# Shaping a minibinder for a chlamydial chaperone

The binder covers a largely helical surface of type III secretion specific chlamydia chaperone 2, from Chlamydiia, where nonpolar patches lie beside charged residues. All structures and binding effects described here come from computation, not from experiments.

Target sequence: MFTTEEKKLLQTALGEIGKRIKSDQPLNKDFSNEDLSVLYSLAYNLYLSGDYDQAKEIFHQLVLSKPLKQKYWLGLGACLQLEKEYEQALKAWGMASILDGYDPLPHFHAAECNFALNDYEQGWEALKASKKLLTSNHHQLSAKVAQLETYYKNEAEEGA

Starting binder, 83 residues: MGILERLKKKNPKAFKRFGKTIEILRIFIYELLLKGEDVDEELKEIKEGLKEQVKNGLIDKDLGLETIEVIDEVQEEVEEINN

The predicted pose of the binder on its target:
């Protein structure tokens, strides 16, 4: 059972998950591994077809069932970001960052979200974190990081 | 002083970015362990990754160390409940 303070923090940090905690519902769902695989495939296919709202709902159930599985948070963050729910997307990207600390991808997307929210300080901090984690195997992401960096450096210089 | 209060003082930028996430992680780990889920390997991998990244300067030191301490605290607290 969560404390009252913990319930308030979760409600603030994760909208739908916070609603469940506020109602004293258990966070996890008892899905079998086979069910989780089917749900993940469905969410991924909905995401590929552009049905981000429906994919989001399934990824939300997946993270409640297995909250330490990074790929579910990655899927949730992507859906939230594409629906322009940037503050909620940042929470999902933050969790994905902790669950696999070698992955530059959630830091890059957190930078995109923070810049979209006009939080340039946090945008630069997230972009720096992504750059630190890039390896020679991240060719496409490295190019996206450089492009985003150049764009927002030019924005800062023009606004000065 | 609590773990997150230390992070806030030591590194306000990291706290602003990750403080809420660490609270949520703590609550999920509590629930998983109290219900008897076997997540020891996952938690070990997360902590080892954070330690290596701090060592190599790839992640904010204060963020990495405080997150590891949160995980350790929850594991110890649940162990005490089970004894």
């Amino acid at each position: 059972m969560f404390t009252t303070e913990e319930k308030k923090l979760l409600q603030t940090a994760l909208g739908e998950i916070g609603k469940r905690i506020k109602s004293d519902q258990p966070l996890n769902k008892d899905f079998s591994n086979e069910d989780l695989s089917v749900l993940y495939s469905l969410a991924y296919n909905l995401y590929l077809s552009g049905d981000y709202d429906q994919a989001k709902e399934i990824f939300h159930q997946l993270v409640l069932s297995k909250p330490l599985k990074q790929k579910y948070w990655l899927g949730l963050g992507a859906c939230l970001q594409l629906e322009k729910e940037y503050e909620q997307a940042l929470k999902a990207w933050g969790m994905a960052s902790i669950l696999d600390g070698y992955d530059p991808l959630p830091h890059f997307h957190a930078a995109e979200c923070n810049f979209a929210l006009n939080d340039y300080e946090q945008g630069w901090e997230a972009l720096k974190a992504s750059k630190k984690l890039l390896t020679s195997n991240h060719h496409q992401l490295s190019a996206k990081v450089a492009q985003l960096e150049t764009y927002y450096k030019n924005e800062a210089e023009e606004g000065a | 002083m609590g773990i997150l209060e230390r992070l806030k003082k030591k590194n306000p930028k990291a706290f602003k970015r990750f403080g809420k996430t660490i609270e949520i992680l703590r609550i999920f780990i509590y629930e998983l362990l109290l219900k008897g889920e076997d997540v020891d390997e996952e938690l070990k991998e997360i902590k080892e990754g954070l330690k290596e990244q701090v060592k190599n300067g790839l992640i904010d030191k204060d963020l990495g160390l405080e997150t590891i301490e949160v995980i350790d605290e929850v594991q110890e607290e649940v162990e005490e409940i089970n004894n």

Each round modifies the working design, the best so far, and is judged against it. Replaced residues are always the binder's, and the partners they touch are the target's.

## Round 1

Lys13 pairs with target Glu121 and Glu125, Arg17 hydrogen-bonds to His107, Phe18 touches Gly94, and Leu25 touches Met95. With tryptophan in place of Lys13, tyrosine in place of Arg17, arginine in place of Phe18 and methionine in place of Leu25, is the complex more or less stable?

It is predicted to be far less stable. No reliable binding arrangement emerges, so no single replacement can be blamed.

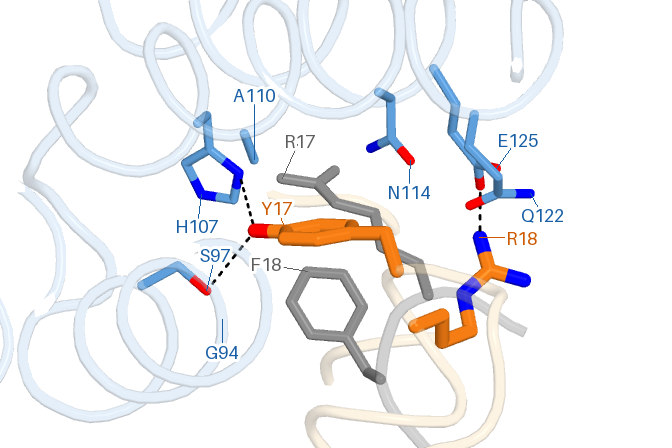
Tyrosine and arginine (orange) replace Arg17 and Phe18 (gray) near target Gly94 and His107 (blue). In every panel, a dashed line is a polar contact in that particular model; some don't hold up in repeat predictions, and the text doesn't count them.

## Round 2

Arg26 has no steady partner, while Leu32 rests against target Pro67 and Leu68. Is binding lost with tryptophan in place of Arg26 and lysine in place of Leu32?

Yes, predicted binding declines sharply. The binder shifts, Trp26 finds no partner, and Lys32 lies near target Lys66, suggesting charge repulsion.

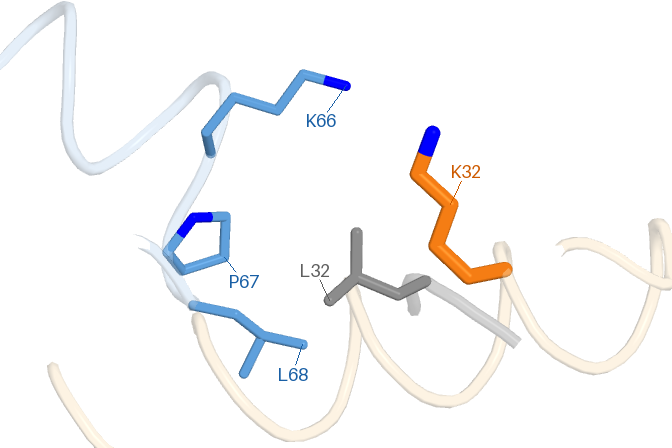
Lysine replaces Leu32 near target Lys66, Pro67 and Leu68.

## Round 3

Lys13 bridges two target glutamates, and Phe18 covers Gly94. What follows from threonine in place of Lys13 and asparagine in place of Phe18?

Modelled binding becomes weaker. The binder moves and neither new residue keeps a contact, probably because both are too short.

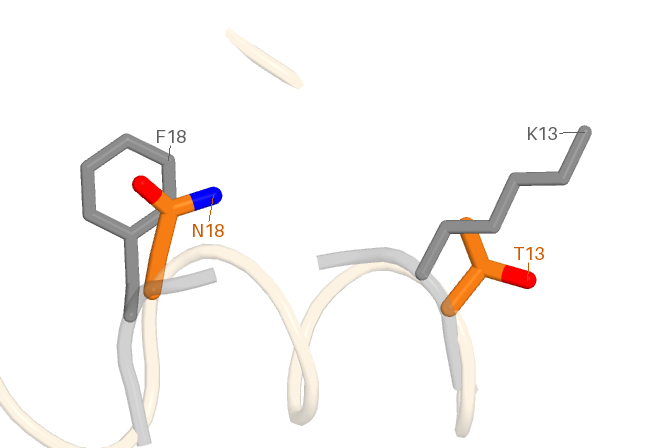
Threonine and asparagine replace Lys13 and Phe18, with the old binder overlaid on the new pose.

## Round 4

Arg17 meets target His107 and Ala126, and Glu52 leans on Tyr102. Is isoleucine in place of Arg17, with arginine in place of Glu52, bad news?

Yes, very bad news for predicted binding. Ile17 touches Gln122, and Arg52 hydrogen-bonds to Tyr102. That gain apparently cannot offset losses that include the His107 bond.

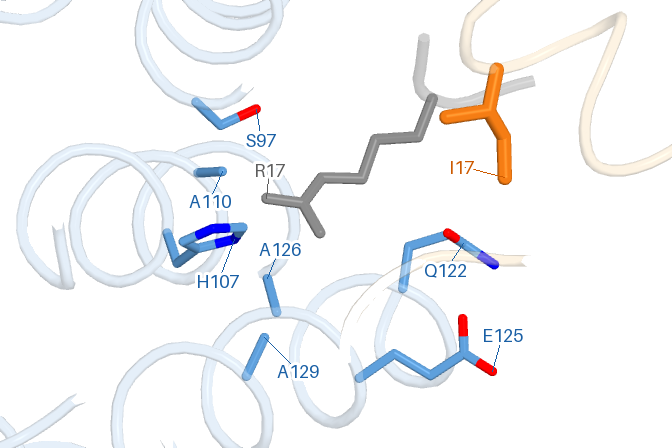
Isoleucine replaces Arg17 near target His107, Gln122 and Ala126.

## Round 5

Ile22 grazes target Ile98, Arg26 lacks a partner, Ile27 touches Leu10, and Leu32 covers Pro67 and Leu68. What is the impact of threonine in place of Ile22, histidine in place of Arg26, leucine in place of Ile27 and methionine in place of Leu32?

Strongly negative, the prediction suggests. The binder cannot be placed reliably, leaving the cause unclear.

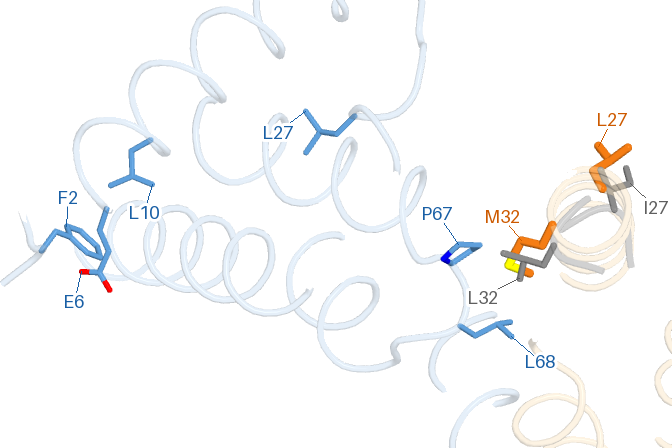
Leucine and methionine replace Ile27 and Leu32 near target Leu10, Pro67 and Leu68.

## Round 6

Arg17 bonds to target His107, and Lys20 touches Ala13. Does histidine in place of Arg17, with arginine in place of Lys20, hurt binding?

Yes, it hurts computed binding. His17 hydrogen-bonds to Gln122 instead, perhaps unable to reach His107, and Arg20 only brushes Leu9, Thr12 and Ala13.

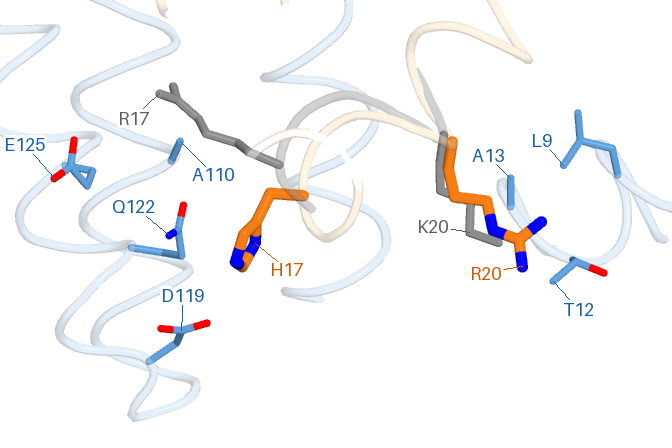
Histidine and arginine replace Arg17 and Lys20 near target Gln122 and Ala13.

## Round 7

Arg17 reaches target His107, and Leu58 touches Leu133. Would lysine in place of Arg17 and tyrosine in place of Leu58 make the complex more or less stable?

Much less stable, as modelled. Lys17 trades His107 for Gln122 and a salt bridge to Glu125, while Tyr58 touches Lys132 and Leu133. Positive charge alone may not substitute for arginine, though the tyrosine could also be responsible.

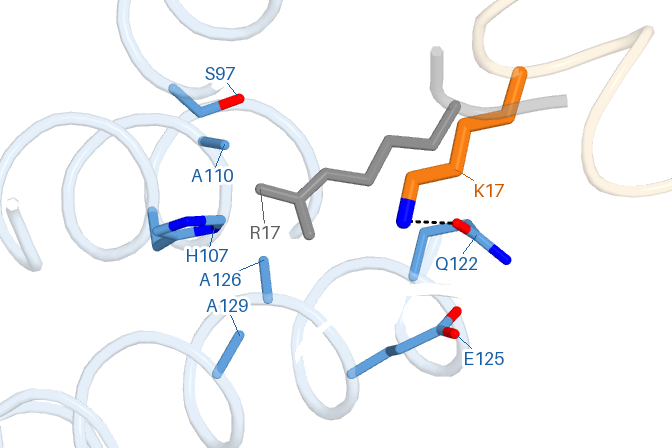
Lysine replaces Arg17 near target His107, Gln122 and Glu125.

## Round 8

Phe28 nestles among target Ile17, Leu64, Pro67 and Trp73. Gly49 grazes Tyr102, Gln53 bonds to Gly101, and Leu58 touches Leu133. Is binding lost with glutamate in place of both Phe28 and Leu58, alanine in place of Gly49 and leucine in place of Gln53?

Yes, expected binding falls steeply, and no dependable pose remains. Pressing charges against nonpolar patches is a plausible cause.

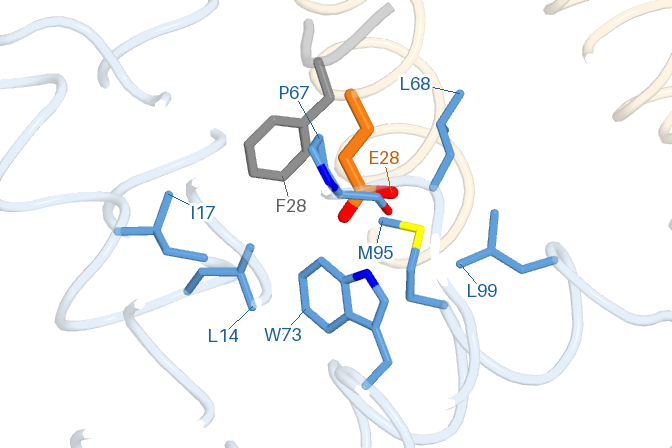
Glutamate replaces Phe28, overlaid on the earlier pose near target Pro67 and Trp73.

## Round 9

Arg17 meets target His107, Glu23 meets Leu9, Ile24 touches Leu14 and Met95, and Glu52 touches Tyr102. What follows from glutamate in place of Arg17, arginine in place of Glu23, leucine in place of Ile24 and aspartate in place of Glu52?

Predicted binding becomes much weaker. Glu17 only skims Asn114 and Gln122, Arg23 loses contact, and Leu24 keeps just Met95. These losses seem to outweigh Asp52's hydrogen bond to Tyr102.

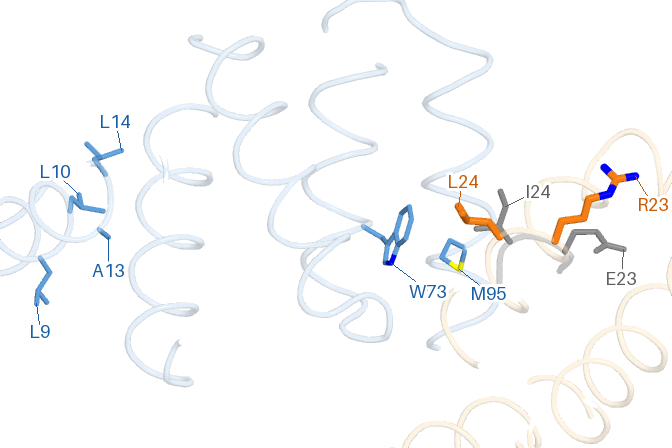
Arginine and leucine replace Glu23 and Ile24 near target Leu9, Leu14 and Met95.

## Round 10

Gln53 lies against target Gly101 and Tyr102, hydrogen-bonding to the glycine's backbone, while Asp72 has no steady partner. Is leucine in place of Gln53, with asparagine in place of Asp72, bad news?

No, it is good news for predicted binding, and both join the working design. Leu53 keeps both neighbours without the hydrogen bond, Asn72 finds no partner, and binder Phe18 gains target Ser97. Leucine may be cheaper to bury than glutamine, although the two replacements are not tested separately.

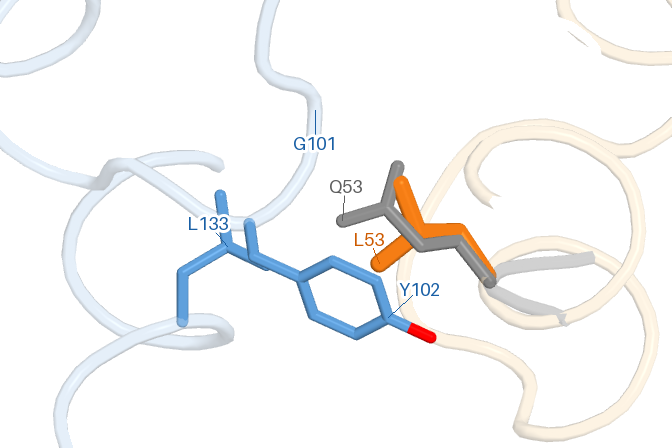
Leucine replaces Gln53 near target Gly101, Tyr102 and Leu133.

## Round 11

Phe28 now touches target Leu64, Pro67 and Trp73. Lys35 is unpaired, Leu53 covers Gly101 and Tyr102, and Leu58 meets Leu133. What is the impact of tyrosine in place of Phe28, glutamate in place of Lys35, serine in place of Leu53 and glutamine in place of Leu58?

The computed impact is strongly negative. The binder shifts, Tyr28 retains only Pro67, and Ser53 scarcely reaches Tyr102. Glu35 is unpaired, and Gln58 keeps Leu133. Lost nonpolar packing is the likely cost.

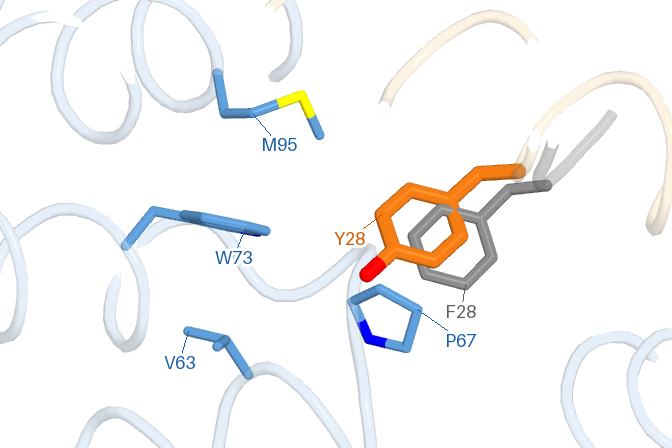
Tyrosine replaces Phe28 near target Pro67 and Trp73, with the old binder overlaid on the new pose.

## Round 12

Phe28 sits against target Leu64, Pro67 and Trp73, and Leu58 against Leu133. Does tryptophan in place of Phe28, with tyrosine in place of Leu58, hurt binding?

Yes, modelled binding suffers greatly. Tyr58 keeps Leu133, but Trp28 loses Trp73, and binder Leu43 and Ile46 leave target Leu68 and Leu99. The larger rings may fit poorly.

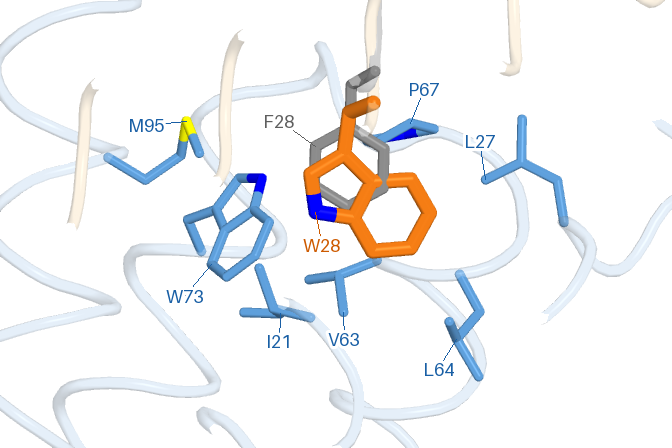
Tryptophan replaces Phe28 near target Leu64, Pro67 and Trp73.

## Round 13

Thr21 touches target Gly94, Met95 and Ile98, Leu25 touches Met95, Lys35 is unpaired, and Gly49 grazes Tyr102. With serine in place of both Thr21 and Gly49, phenylalanine in place of Leu25 and glutamate in place of Lys35, is the complex more or less stable?

More stable, by prediction, and all four enter the working design. Ser21 hydrogen-bonds to the Lys91 backbone, Phe25 spans Leu68, Met95 and Ile98, and Glu35 forms a salt bridge with Lys29. Ser49 only grazes Tyr102. Broader packing and new polar pairings probably help, but no replacement earns the credit alone.

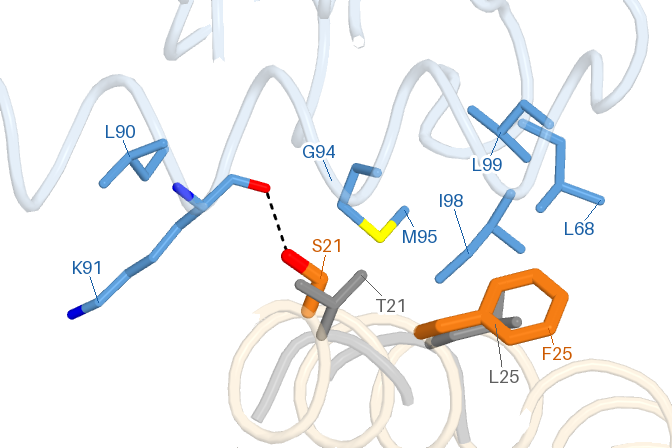
Serine and phenylalanine replace Thr21 and Leu25 near target Leu68, Lys91, Met95 and Ile98.

## Round 14

Glu42 brushes target Leu68, and Leu53 covers Gly101 and Tyr102. Is binding lost with valine in place of Glu42 and serine in place of Leu53?

Yes, predicted binding drops sharply, with no trustworthy pose. As in round 11, serine may be too small to cover this patch.

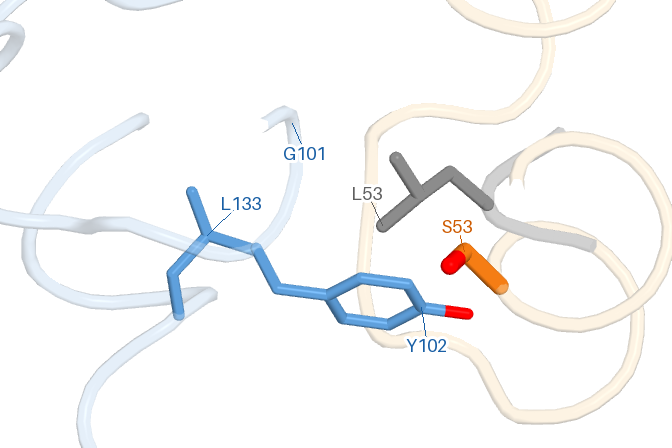
Serine replaces Leu53, overlaid on the earlier pose near target Gly101 and Tyr102.

## Round 15

Phe18 lies over target Gly94, and Ser49 skims Tyr102. What follows from threonine in place of Phe18 and tyrosine in place of Ser49?

Computed binding becomes far weaker, and the binder's placement is uncertain. Threonine might leave a gap, while tyrosine might crowd the target's loop.

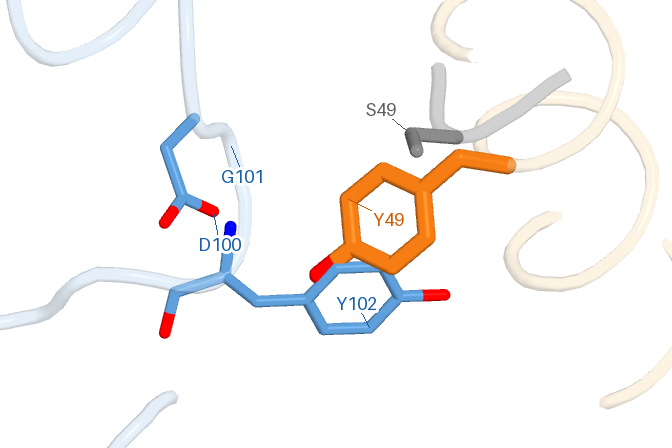
Tyrosine replaces Ser49, overlaid on the earlier pose near target Asp100, Gly101 and Tyr102.

## Round 16

Phe28 touches target Leu27, Leu64, Pro67 and Trp73. Glu37 pairs with Lys29, Leu53 covers Gly101 and Tyr102, and Leu58 meets Leu133. Is it bad news to put tryptophan in place of Phe28, valine in place of both Glu37 and Leu58, and glutamate in place of Leu53?

Yes, predicted binding is far worse, with no convincing arrangement. Added bulk, a lost salt bridge and a buried charge could all contribute.

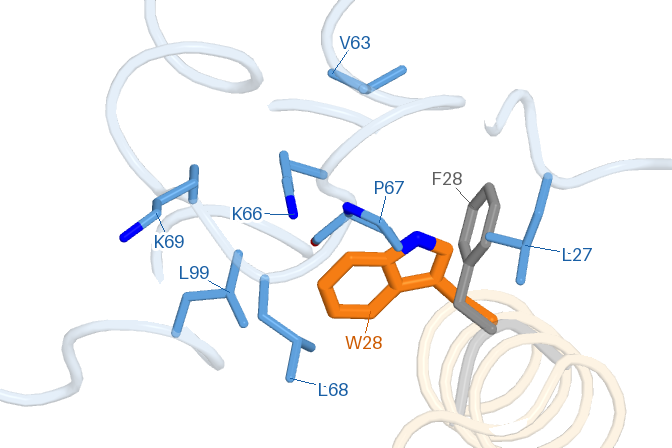
Tryptophan replaces Phe28, overlaid on the earlier pose near target Leu27 and Pro67.

## Round 17

Arg17 bonds to target His107, Leu32 touches Leu27, Pro67 and Leu68, Glu35 pairs with Lys29, and Leu58 meets Leu133. What is the impact of asparagine in place of Arg17, arginine in place of both Leu32 and Glu35, and phenylalanine in place of Leu58?

Strongly negative, as modelled. No pose is reliable, but the new arginines may repel nearby target lysines.

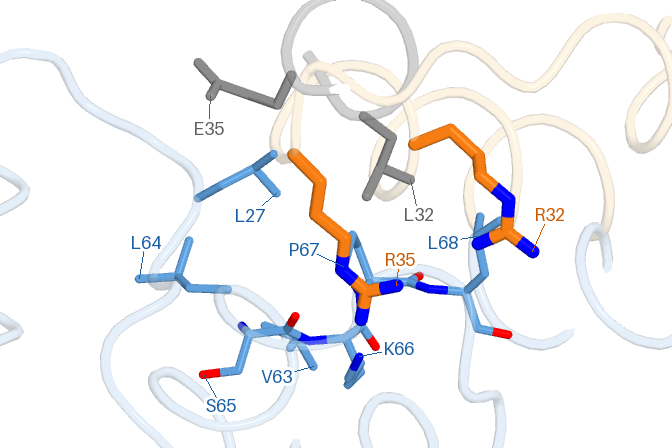
Arginines replace Leu32 and Glu35, overlaid on the earlier pose near target Leu27, Lys66 and Pro67.

## Round 18

Arg17 and Glu52 hydrogen-bond to target His107 and Tyr102 respectively, Lys20 touches Lys91, and Phe25 spans Leu68, Met95 and Ile98. Does binding suffer with leucine in place of both Arg17 and Glu52, proline in place of Lys20 and tyrosine in place of Phe25?

Yes, predicted binding suffers badly, and no clear pose emerges. Leucine side chains cannot hydrogen-bond, and proline probably distorts the binder's main contact helix.

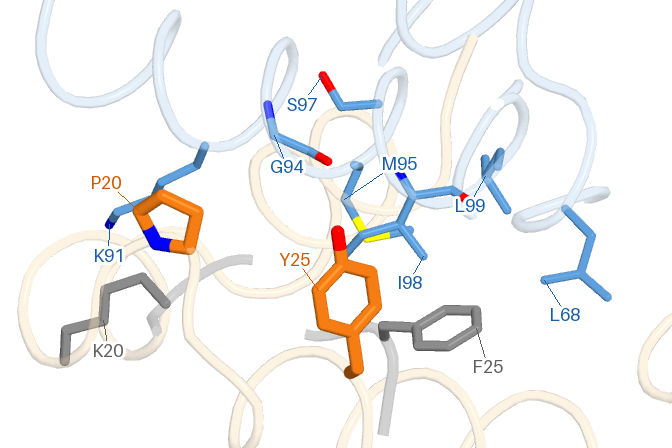
Proline and tyrosine replace Lys20 and Phe25, overlaid on the earlier pose near target Lys91 and Met95.

## What this target wants

The best design comes from round 13 and retains both replacements from round 10. It is predicted to bind far better than the starting binder.

Final sequence: MGILERLKKKNPKAFKRFGKSIEIFRIFIYELLLEGEDVDEELKEIKESLKELVKNGLIDKDLGLETIEVINEVQEEVEEINN

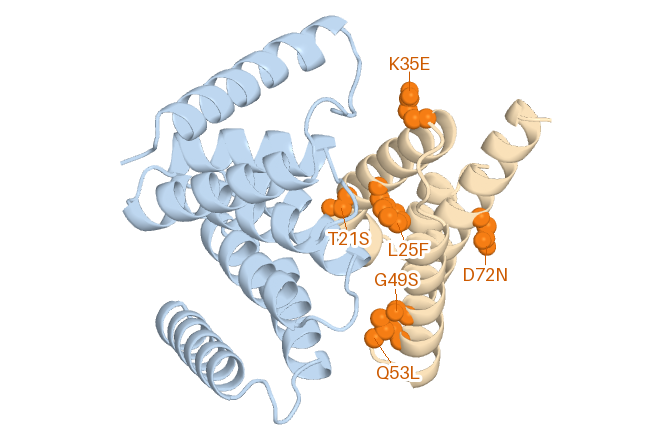
The final complex shows the target in pale blue, the binder in pale orange and the changed side chains as orange spheres.

The predictions favor a nonpolar face on the binder's second helix: Phe18 over target Gly94, Ile24 and Phe25 on Met95, Phe28 against Leu64 and Trp73, and Leu32 on Pro67 and Leu68. Binder Leu53 and Leu58 extend the packing to target Tyr102 and Leu133.

They also favor matched polar partners: binder Lys13 and Lys16 facing target acids, Arg17 reaching His107, Ser21 bonding to the Lys91 backbone, and Glu35 and Glu37 facing Lys29.

They disfavor designs that replace binder Arg17, shrink Phe18 or Leu53, enlarge or charge Phe28, put a positive charge at position 32, or insert proline into the contact helix. Because every round combines replacements, each of these preferences remains an inference.